Redesigning a nanobody against a DUF6795 protein

The target is a DUF6795 domain-containing protein from Teredinibacter turnerae, possibly a single domain of it.

Target sequence: MPKNTFAVDCLYSSISGVIRLNGVAAEGATITRTASKAHVRGDVRDETKTEKEGVFYLPAVFERSILSRVLPMEFAVSQKIIVIYEGNEFDLWLGVKRQREENAEAKGQPLVVECRLEEELNQK

Starting nanobody, numbered sequentially rather than by an antibody scheme: QVQLVETGGGLVQAGGSLRLSCAASGSDFRSYNMGWFRQAPGKEREFVATILRSDGYPYYADSVKGRFTISRDNGKNMVYLQMHSLKPEDTAIYYCAAKQTIRAGSRKRNDYWGQGTQVTVSS

Folding the sequences together gives this model.
């Protein structure tokens, strides 16, 4: 079998979760996910909206990795997730995925999150 | 402090178009996400559109998606809302807002609001 046909990298694992604001489900919030690689112009971006219970899901994102077959290259994907709700922007996730495998961000476990959008938790 | 002044409101027939402008003065305009909100009589203020400081990406309320376009000009400290296919339910006072990204453990957020401009859409 051609090796380039089956070589894939996971840029983003699937993620599911619940978004709440002050104990109330955040229905209709926009969840935007962005993946960036150092040597690639342009970000990979997808989005979804939360349902009535504040729940959301985004599938895993894959790409073919031909360069990993030729050169020793480090895999590093900058990952960002934001929530837009009622005109406010909230940072949900900032991280770097350094392993090519699905679910590596959480040591092989699916990404399941609960996010509370409250303003500053420790306002001084 | 940031001061925001909205202009461009008025009376327009259903199906018509209007362009709102928001002039910002004071502190660094580029440090804010900019947005438009509206309030009809007897209703809570609702989100219309926002444009992010980071990459200029716009987000819209479902009720205006495809009809309204938000943009910003950081060189002129201006934010615009281009409105097309206006409906009577778009009638409201429209407010420009300057907002910061909300992050856990960050400093208290300071939102700044304009005084609003009236948009009236007749049937």
């Amino acid at each position: 079998m051609p090796k380039n046909t089956f070589a894939v990298d996971c840029l983003y694992s699937s993620i599911s979760g619940v978004i709440r604001l002050n104990g109330v489900a955040a229905e209709g919030a926009t969840i935007t996910r962005t993946a960036s690689k150092a040597h690639v112009r342009g970000d990979v971006r997808d989005e979804t909206k939360t349902e009535k219970e504040g729940v959301f899901y985004l599938p895993a994102v894959f790409e073919r990795s031909i360069l990993s077959r030729v050169l020793p290259m480090e895999f590093a994907v900058s990952q960002k997730i934001i929530v837009i709700y009622e005109g406010n922007e909230f940072d949900l996730w900032l991280g770097v995925k350094r392993q090519r495998e699905e679910n590596a961000e959480a040591k092989g476990q699916p990404l399941v999150v609960e996010c509370r959008l409250e303003e500053e938790l420790n306002q001084k | 402090q940031v001061q925001l002044v909205e202009t461009g409101g008025g009376l327009v027939q259903a199906g018509g178009s209007l362009r709102l402008s928001c002039a910002a003065s004071g502190s660094d305009f580029r440090s804010y996400n900019m947005g438009w909100f509206r309030q009809a009589p007897g209703k809570e203020r609702e989100f219309v559109a926002t444009i992010l400081r980071s990459d200029g990406y716009p987000y819209y309320a479902d009720s205006v998606k495809g009809r309204f376009t938000i943009s910003r000009d950081n060189g002129k400290n201006m934010v615009y809302l281009q409105m097309h296919s206006l409906k009577p339910e778009d009638t409201a006072i429209y407010y420009c807002a300057a907002k910061q990204t909300i992050r856990a453990g960050s400093r208290k957020r300071n939102d700044y609001w304009g005084q609003g401009t009236q948009v009236t859409v007749s049937s």

Every structure and binding outcome here comes from prediction, not measurement.

Round 1. If A104R is introduced into the binder, predicted binding improves. Ala104, in CDR3, has no consistent contact with the target, whereas Arg104 lies against the target's Glu120. The longer side chain probably helps by reaching a loop that alanine cannot. Its positive charge suits that acidic stretch, although no salt bridge appears. This design becomes the baseline.

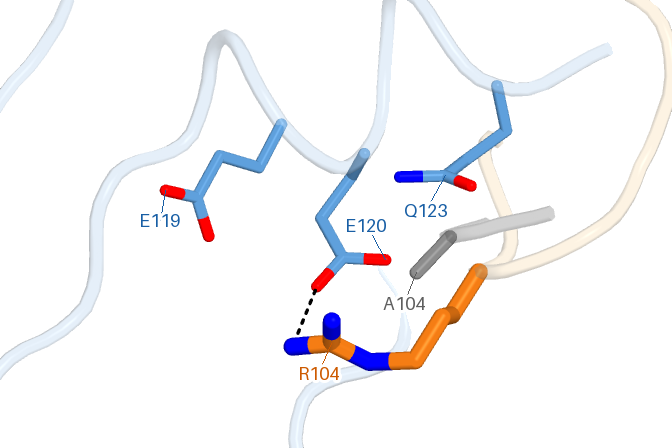
The A104R swap near target Glu119, Glu120 and Gln123, with the old side chain in gray, the new one in orange and target residues in blue. Each close-up shows one of several predicted models, with close polar atoms joined by dashes; the text follows the consensus of the predictions, so the two can differ.

Round 2. The binder is changed by R104D and R107L, and what follows for predicted binding is severe impairment. No reliable bound arrangement emerges. In the baseline's CDR3, Arg104 meets target Glu120, while Arg107 has no lasting partner. An aspartate facing the acidic loop may be repelled, but both swaps remove positive charge and their effects cannot be separated. Neither is kept.

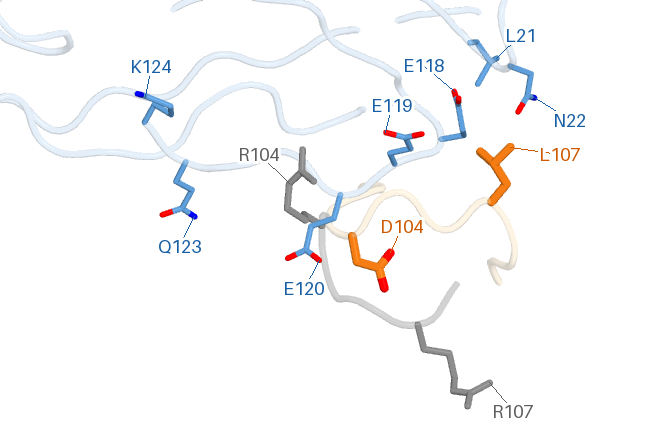
R104D and R107L, shown with target residues including Glu118, Glu119, Glu120 and Lys124.

Round 3. The R103D variant is modelled, and the verdict is strongly detrimental. Arg103 of CDR3 forms a salt bridge with target Asp91, and with aspartate in its place the complex cannot be modelled with confidence. A short, acidic side chain plausibly loses both the reach and the charge that suit this site. The baseline keeps Arg103.

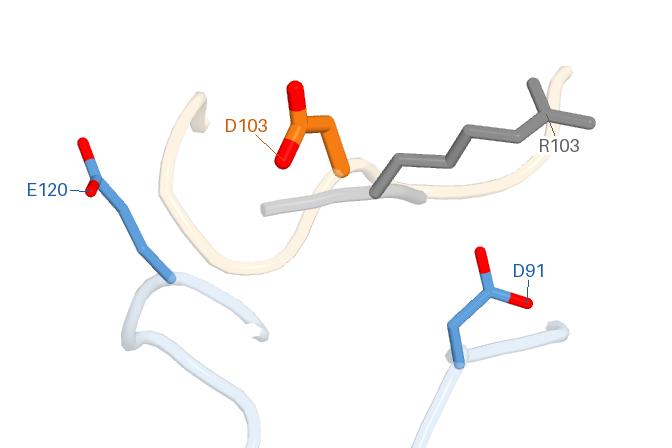
R103D beside target Asp91 and Glu120.

Round 4. Y59S renders the binder far less sticky toward the target in the prediction. Tyr59, in CDR2, rests on the target's Thr30, Ile82 and Ile84 and hydrogen-bonds to its Thr32 and Arg45. The serine variant finds no convincing placement. Serine retains a hydroxyl, but it is presumably too short to deliver it to those partners and has no ring to cover the strands. Tyrosine stays.

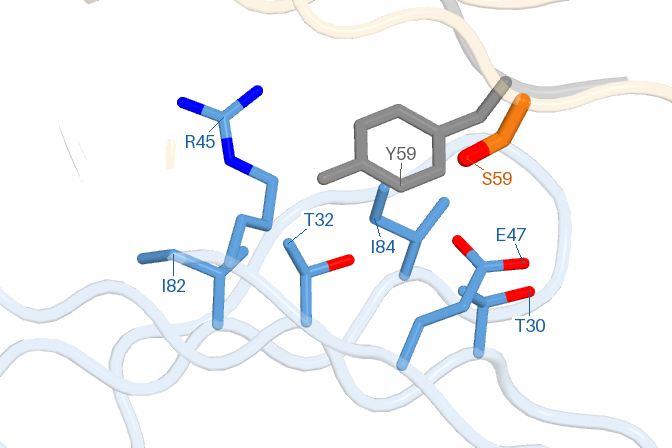
Y59S with target Thr30, Thr32, Arg45, Ile82 and Ile84.

Round 5. The combined D55S and Y59M change is predicted to hurt binding badly, leaving no dependable model of the complex. Both positions are in CDR2, where Asp55 makes a salt bridge to target Arg45 and Tyr59 hydrogen-bonds to the same residue. Serine lacks the charge, and methionine is hydrophobic but has neither ring nor hydroxyl. Losing the tyrosine could be enough, so the value of Asp55 remains open. The baseline is unchanged.

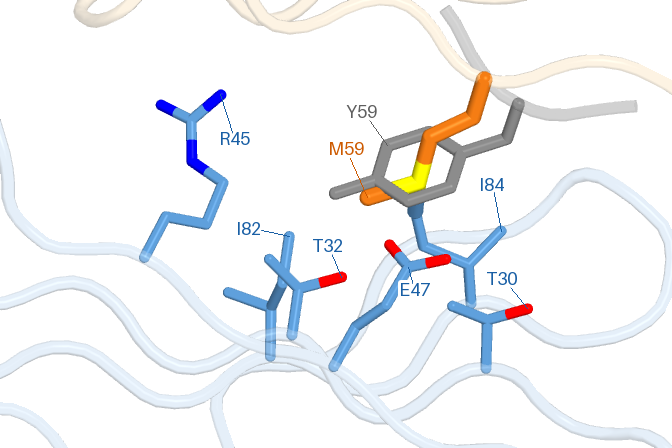
The Y59M swap with target Thr30, Thr32, Arg45, Ile82 and Ile84.

Round 6. If T50H and R107Y are introduced, binding is expected to weaken sharply. Thr50 of CDR2 only grazes the target's Ile84 and Gly87, and Arg107 holds no regular contact. The variant's position on the target is too uncertain to interpret. A rigid histidine ring may crowd the space at position 50, or Arg107 may matter indirectly. Both swaps are dropped.

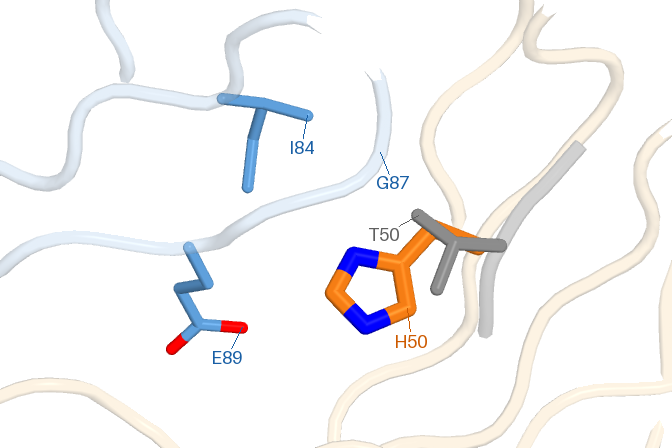
The T50H swap near target Ile84, Gly87 and Glu89.

Round 7. The binder takes S54W and Y59H, and the computed consequence is a large impairment, with no trustworthy binding mode. In CDR2, Ser54 just brushes target Lys80, so tryptophan adds considerable bulk where there was little contact. Histidine at 59 is aromatic, but is shorter and more polar than tyrosine and may not span the same target strands. That fits the other replacements of Tyr59, though the tryptophan could share the blame. The pair is set aside.

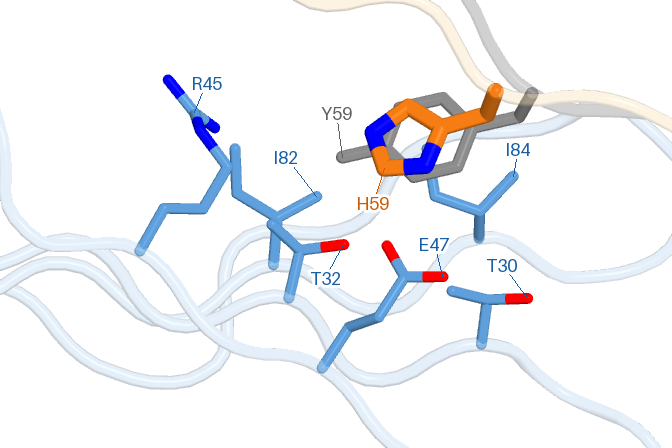
The Y59H swap with target Thr30, Thr32, Arg45, Ile82 and Ile84.

Round 8. The variant carrying I102L and R107D receives a strongly detrimental prediction. Ile102 of CDR3 sits against target Asn88, Phe90 and Glu120, and its backbone hydrogen-bonds to the backbone of Glu89 and Asp91, much as neighbouring strands pair. The variant yields no credible complex. Leucine alters the branching here, while Asp107 reverses a charge in a loop that faces acidic target residues. Each variant lacking Arg107 has fared badly, but always with a second swap, so its role is unresolved. The baseline stands.

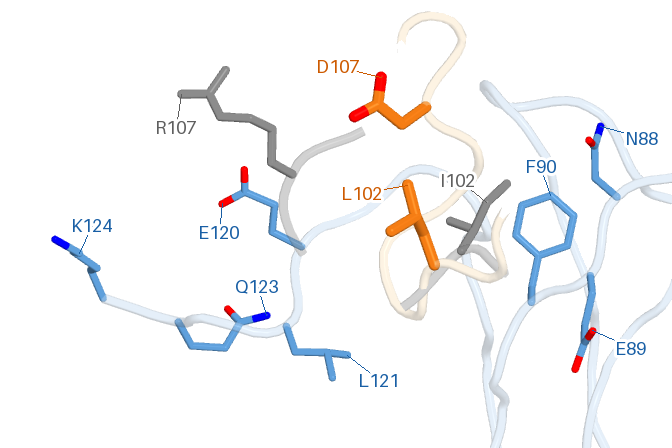
I102L and R107D, with target residues including Asn88, Glu89, Phe90 and Glu120.

Round 9. In the model, Y57H leaves the binder about as sticky toward the target as before. Tyr57 of CDR2 leans on target Arg45, and His57 does the same. Either flat ring seems able to lie against the arginine, with no evident need for the tyrosine hydroxyl. With nothing gained, the baseline retains Tyr57.

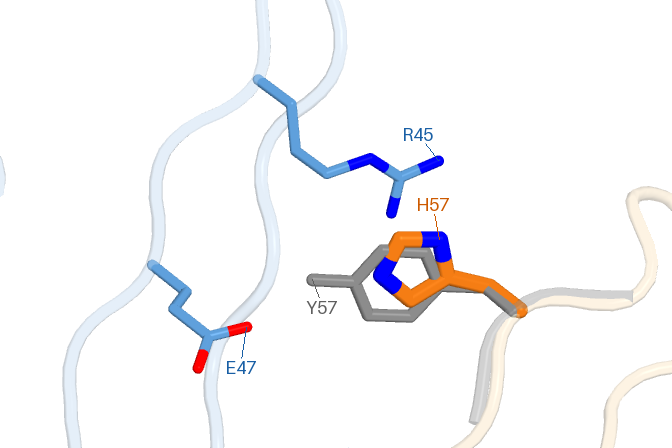
Y57H next to target Arg45 and Glu47.

Round 10. The paired K99R and S106R change greatly hurts predicted binding. Lys99 of CDR3 donates a hydrogen bond to target Asn88, while Ser106 has no stable contact. With both arginines present, the binder cannot be placed reliably. The broad guanidinium group may fit poorly where the lysine's small amine sat, though Arg106 could also disturb the loop. Extra positive charge is evidently not enough by itself, and neither swap is carried forward.

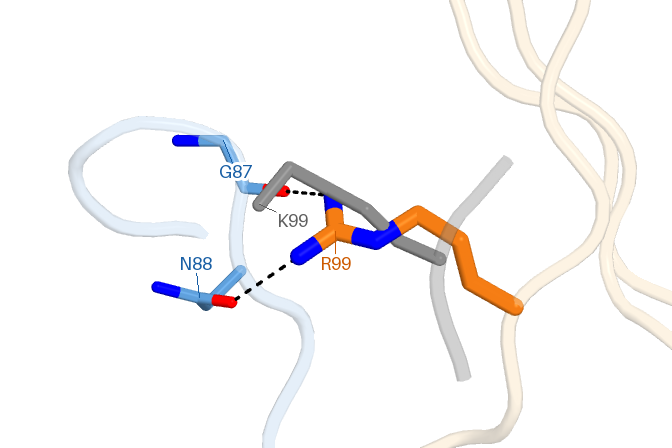
The K99R swap near target Gly87 and Asn88.

Round 11. If R103W is introduced, predicted binding falls steeply. The salt bridge from the binder's Arg103 to target Asp91 is no longer possible, and no well-defined complex results. Since both a small acid and a large aromatic do poorly here, the site appears to favor arginine's combination of flexibility, positive charge and hydrogen-bond donors. Arg103 remains.

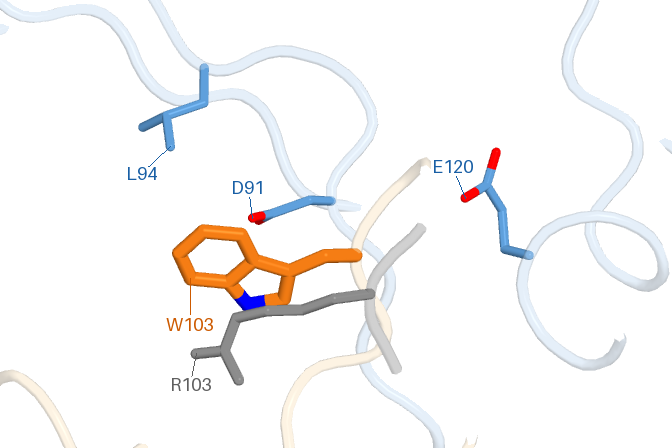
R103W with target Asp91, Leu94 and Glu120.

Round 12. The binder is changed by L52R, and a major impairment of binding is predicted. Leu52 of CDR2 nestles against target Glu89. Arg52 instead contacts Ile82 and comes close to the target's Arg45, putting two positive charges together. The binder's Asn33, in CDR1, also loses its hydrogen bond to Glu89. New contacts from binder Thr50 to target Gly87 and from binder Tyr57 to target Glu47 do not compensate. Repulsion and a poorer fit around Glu89 are likely causes, and the swap is discarded.

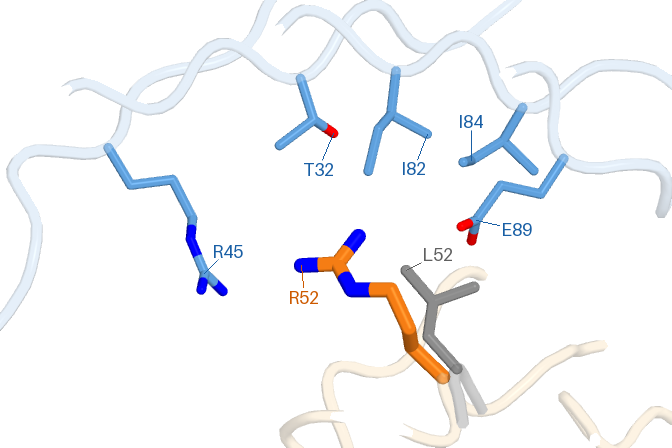
L52R among target Thr32, Arg45, Ile82, Ile84 and Glu89.

Round 13. For the L52I variant, the computed verdict is detrimental, though less so than for arginine. Ile52 still lies against target Glu89, as Leu52 does, so the contacts do not explain the loss. The position may be sensitive to shape as well as charge, since isoleucine branches closer to the backbone. The baseline keeps leucine.

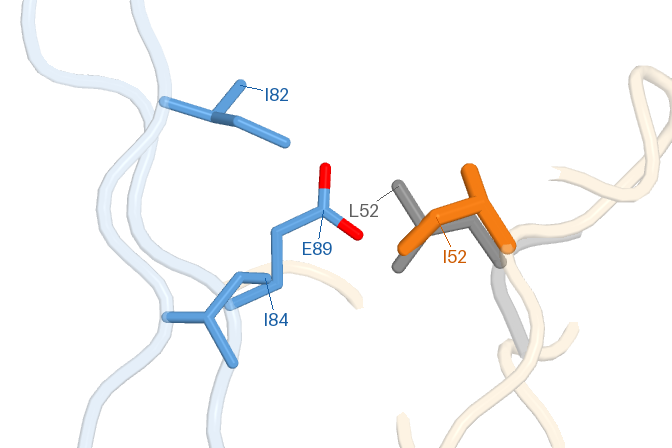
L52I with target Ile82, Ile84 and Glu89.

Round 14. T50I is predicted to make the binder stickier toward the target. Like the threonine before it, Ile50 makes only glancing contact with target Ile84 and Gly87, so no new interaction accounts for the gain. Isoleucine preserves threonine's branching while removing its hydroxyl, which may suit this nonpolar spot without the rigid ring that histidine brought. The design with Arg104 and Ile50 is the new baseline.

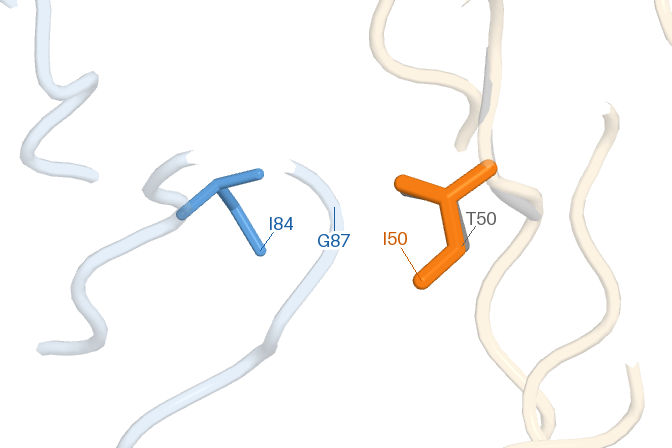
T50I beside target Ile84 and Gly87.

Round 15. The G105L change hurts modelled binding. Gly105 of CDR3 lightly touches target Gln123, and Leu105 has no persistent contact at all. So faint a contact hardly explains the decline. Glycine can adopt backbone angles that are difficult for leucine, and the loop may need that freedom. Gly105 is retained.

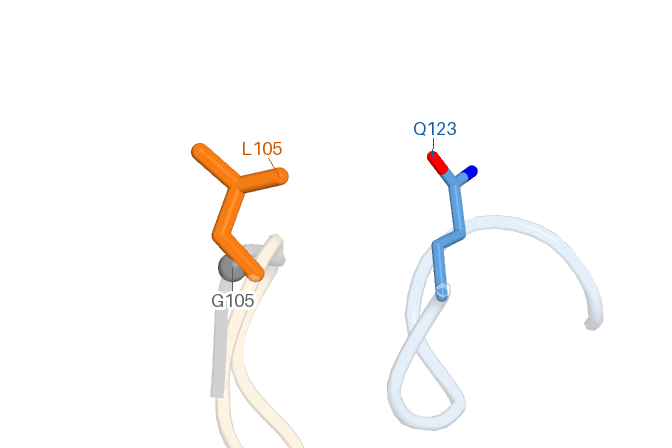
G105L near target Gln123.

Round 16. If S106N is introduced, binding is expected to stay about the same. Ser106 of CDR3 skims target Gln123, and Asn106 makes no regular contact. That touch seems dispensable, with either small polar residue acceptable at the edge of the interface. The baseline does not change.

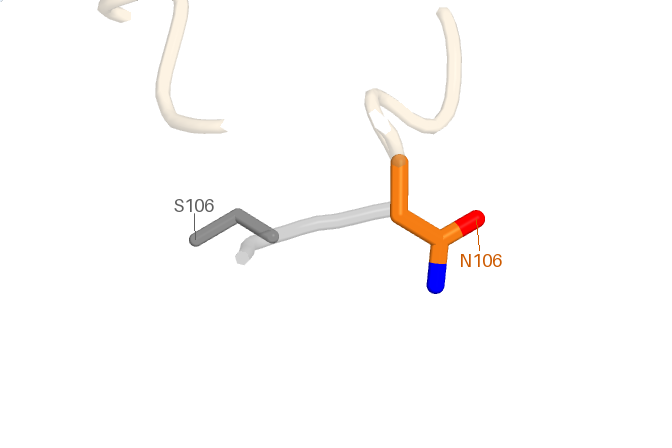
S106N, with the old binder laid onto the new pose and no target residue close enough to be drawn.

Round 17. The binder is changed by I102V, with essentially no net effect on predicted binding. Val102 still meets the target's Phe90, Glu120 and Leu121 and preserves the backbone hydrogen bond to Glu89. It gives up isoleucine's contact with Asn88 and the backbone bond to Asp91, which suggests that those two matter less than the ones retained. Ile102 stays in the baseline.

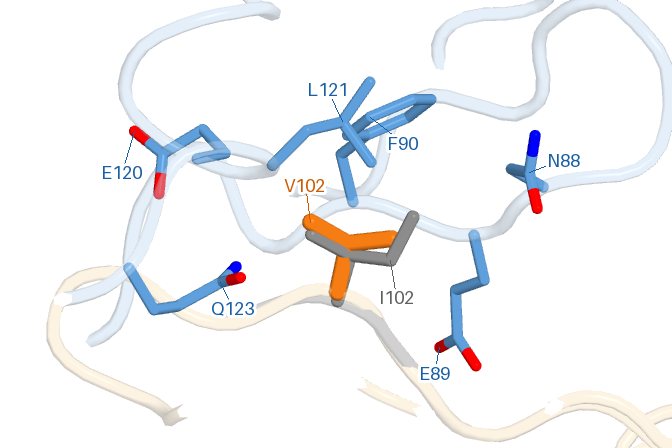
I102V with target residues including Asn88, Glu89, Phe90, Glu120 and Leu121.

Round 18. The variant with T101N and I102K is modelled, and the verdict is beneficial. In CDR3, Thr101 touches and hydrogen-bonds to target Glu89. Asn101 does both, and adds contact with Phe90 and hydrogen bonds to Asp91, including its backbone. Lys102 keeps isoleucine's contacts with Asn88 and Phe90 and the backbone bond to Glu89, but loses Glu120, Leu121 and the backbone bond to Asp91.

The neighbouring binder residues change partners too. Arg103 trades its salt bridge for a hydrogen bond to the backbone of target Asp91 and settles against Phe90 and Leu117, while Arg104 lets go of Glu120. The asparagine's amide may engage the target strand more fully, with lysine's long hydrocarbon stem standing in for isoleucine, but neither swap can be credited alone. Both enter the baseline.

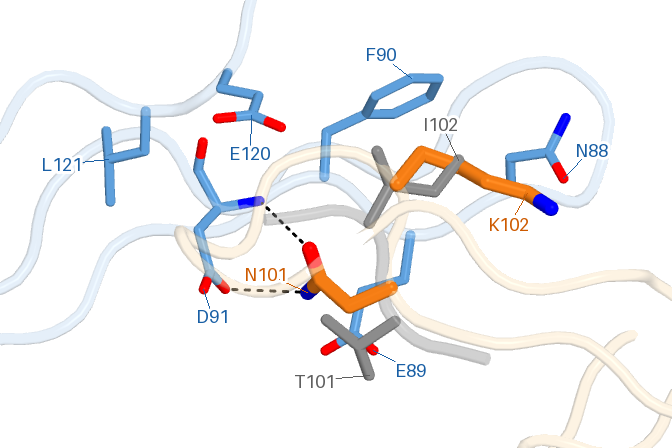
T101N and I102K with target Asn88, Glu89, Phe90, Asp91, Glu120 and Leu121.

The best design overall carries T50I, T101N, I102K and A104R. It is predicted to bind far better than the starting nanobody, with moderate confidence in the modelled interface.

Final sequence: QVQLVETGGGLVQAGGSLRLSCAASGSDFRSYNMGWFRQAPGKEREFVAIILRSDGYPYYADSVKGRFTISRDNGKNMVYLQMHSLKPEDTAIYYCAAKQNKRRGSRKRNDYWGQGTQVTVSS

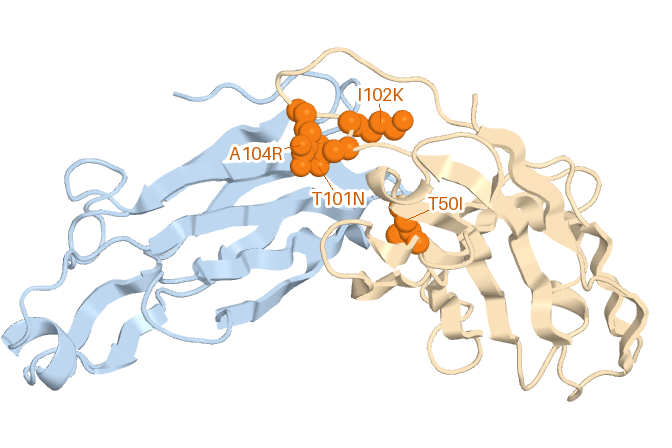
The whole final complex, with the target in pale blue, the binder in pale orange and side chains that differ from the start as orange spheres.

The predictions favor a binder whose CDR3 follows the target from Asn88 to Asp91. Lys99 hydrogen-bonds to Asn88, an amide at 101 engages Glu89 and Asp91, and position 102 pairs with the Glu89 backbone while covering Phe90. Isoleucine and valine both serve at 102, as does lysine alongside Asn101. Arginine is favored at 103, where it ends up against target Phe90, Leu117 and Leu121 and bonded to the backbone of Asp91 and Glu119, so its value appears to go beyond one salt bridge. Arg104 helps when introduced, but finishes near the like-charged target Lys80, leaving its final contribution uncertain.

In CDR2, the models favor Tyr59 across target Thr30, Thr32, Arg45 and Ile84, leucine at 52 against Glu89, and isoleucine at 50. Target Arg45 is also met by Asp55 and a ring at 57, either tyrosine or histidine. The binder's Asn33 bonds to target Glu89, its framework Phe37 and Phe47 cover the Gly87 turn, and its Asp62 pairs with target Lys49, though none of these four was varied.

The predictions argue against replacing Tyr59 or Arg103, putting arginine or isoleucine at 52, or trading Gly105 for a bulky residue. Acidic swaps in CDR3 and changes to Lys99 or Arg107 also call for caution, although most of that evidence comes from paired swaps.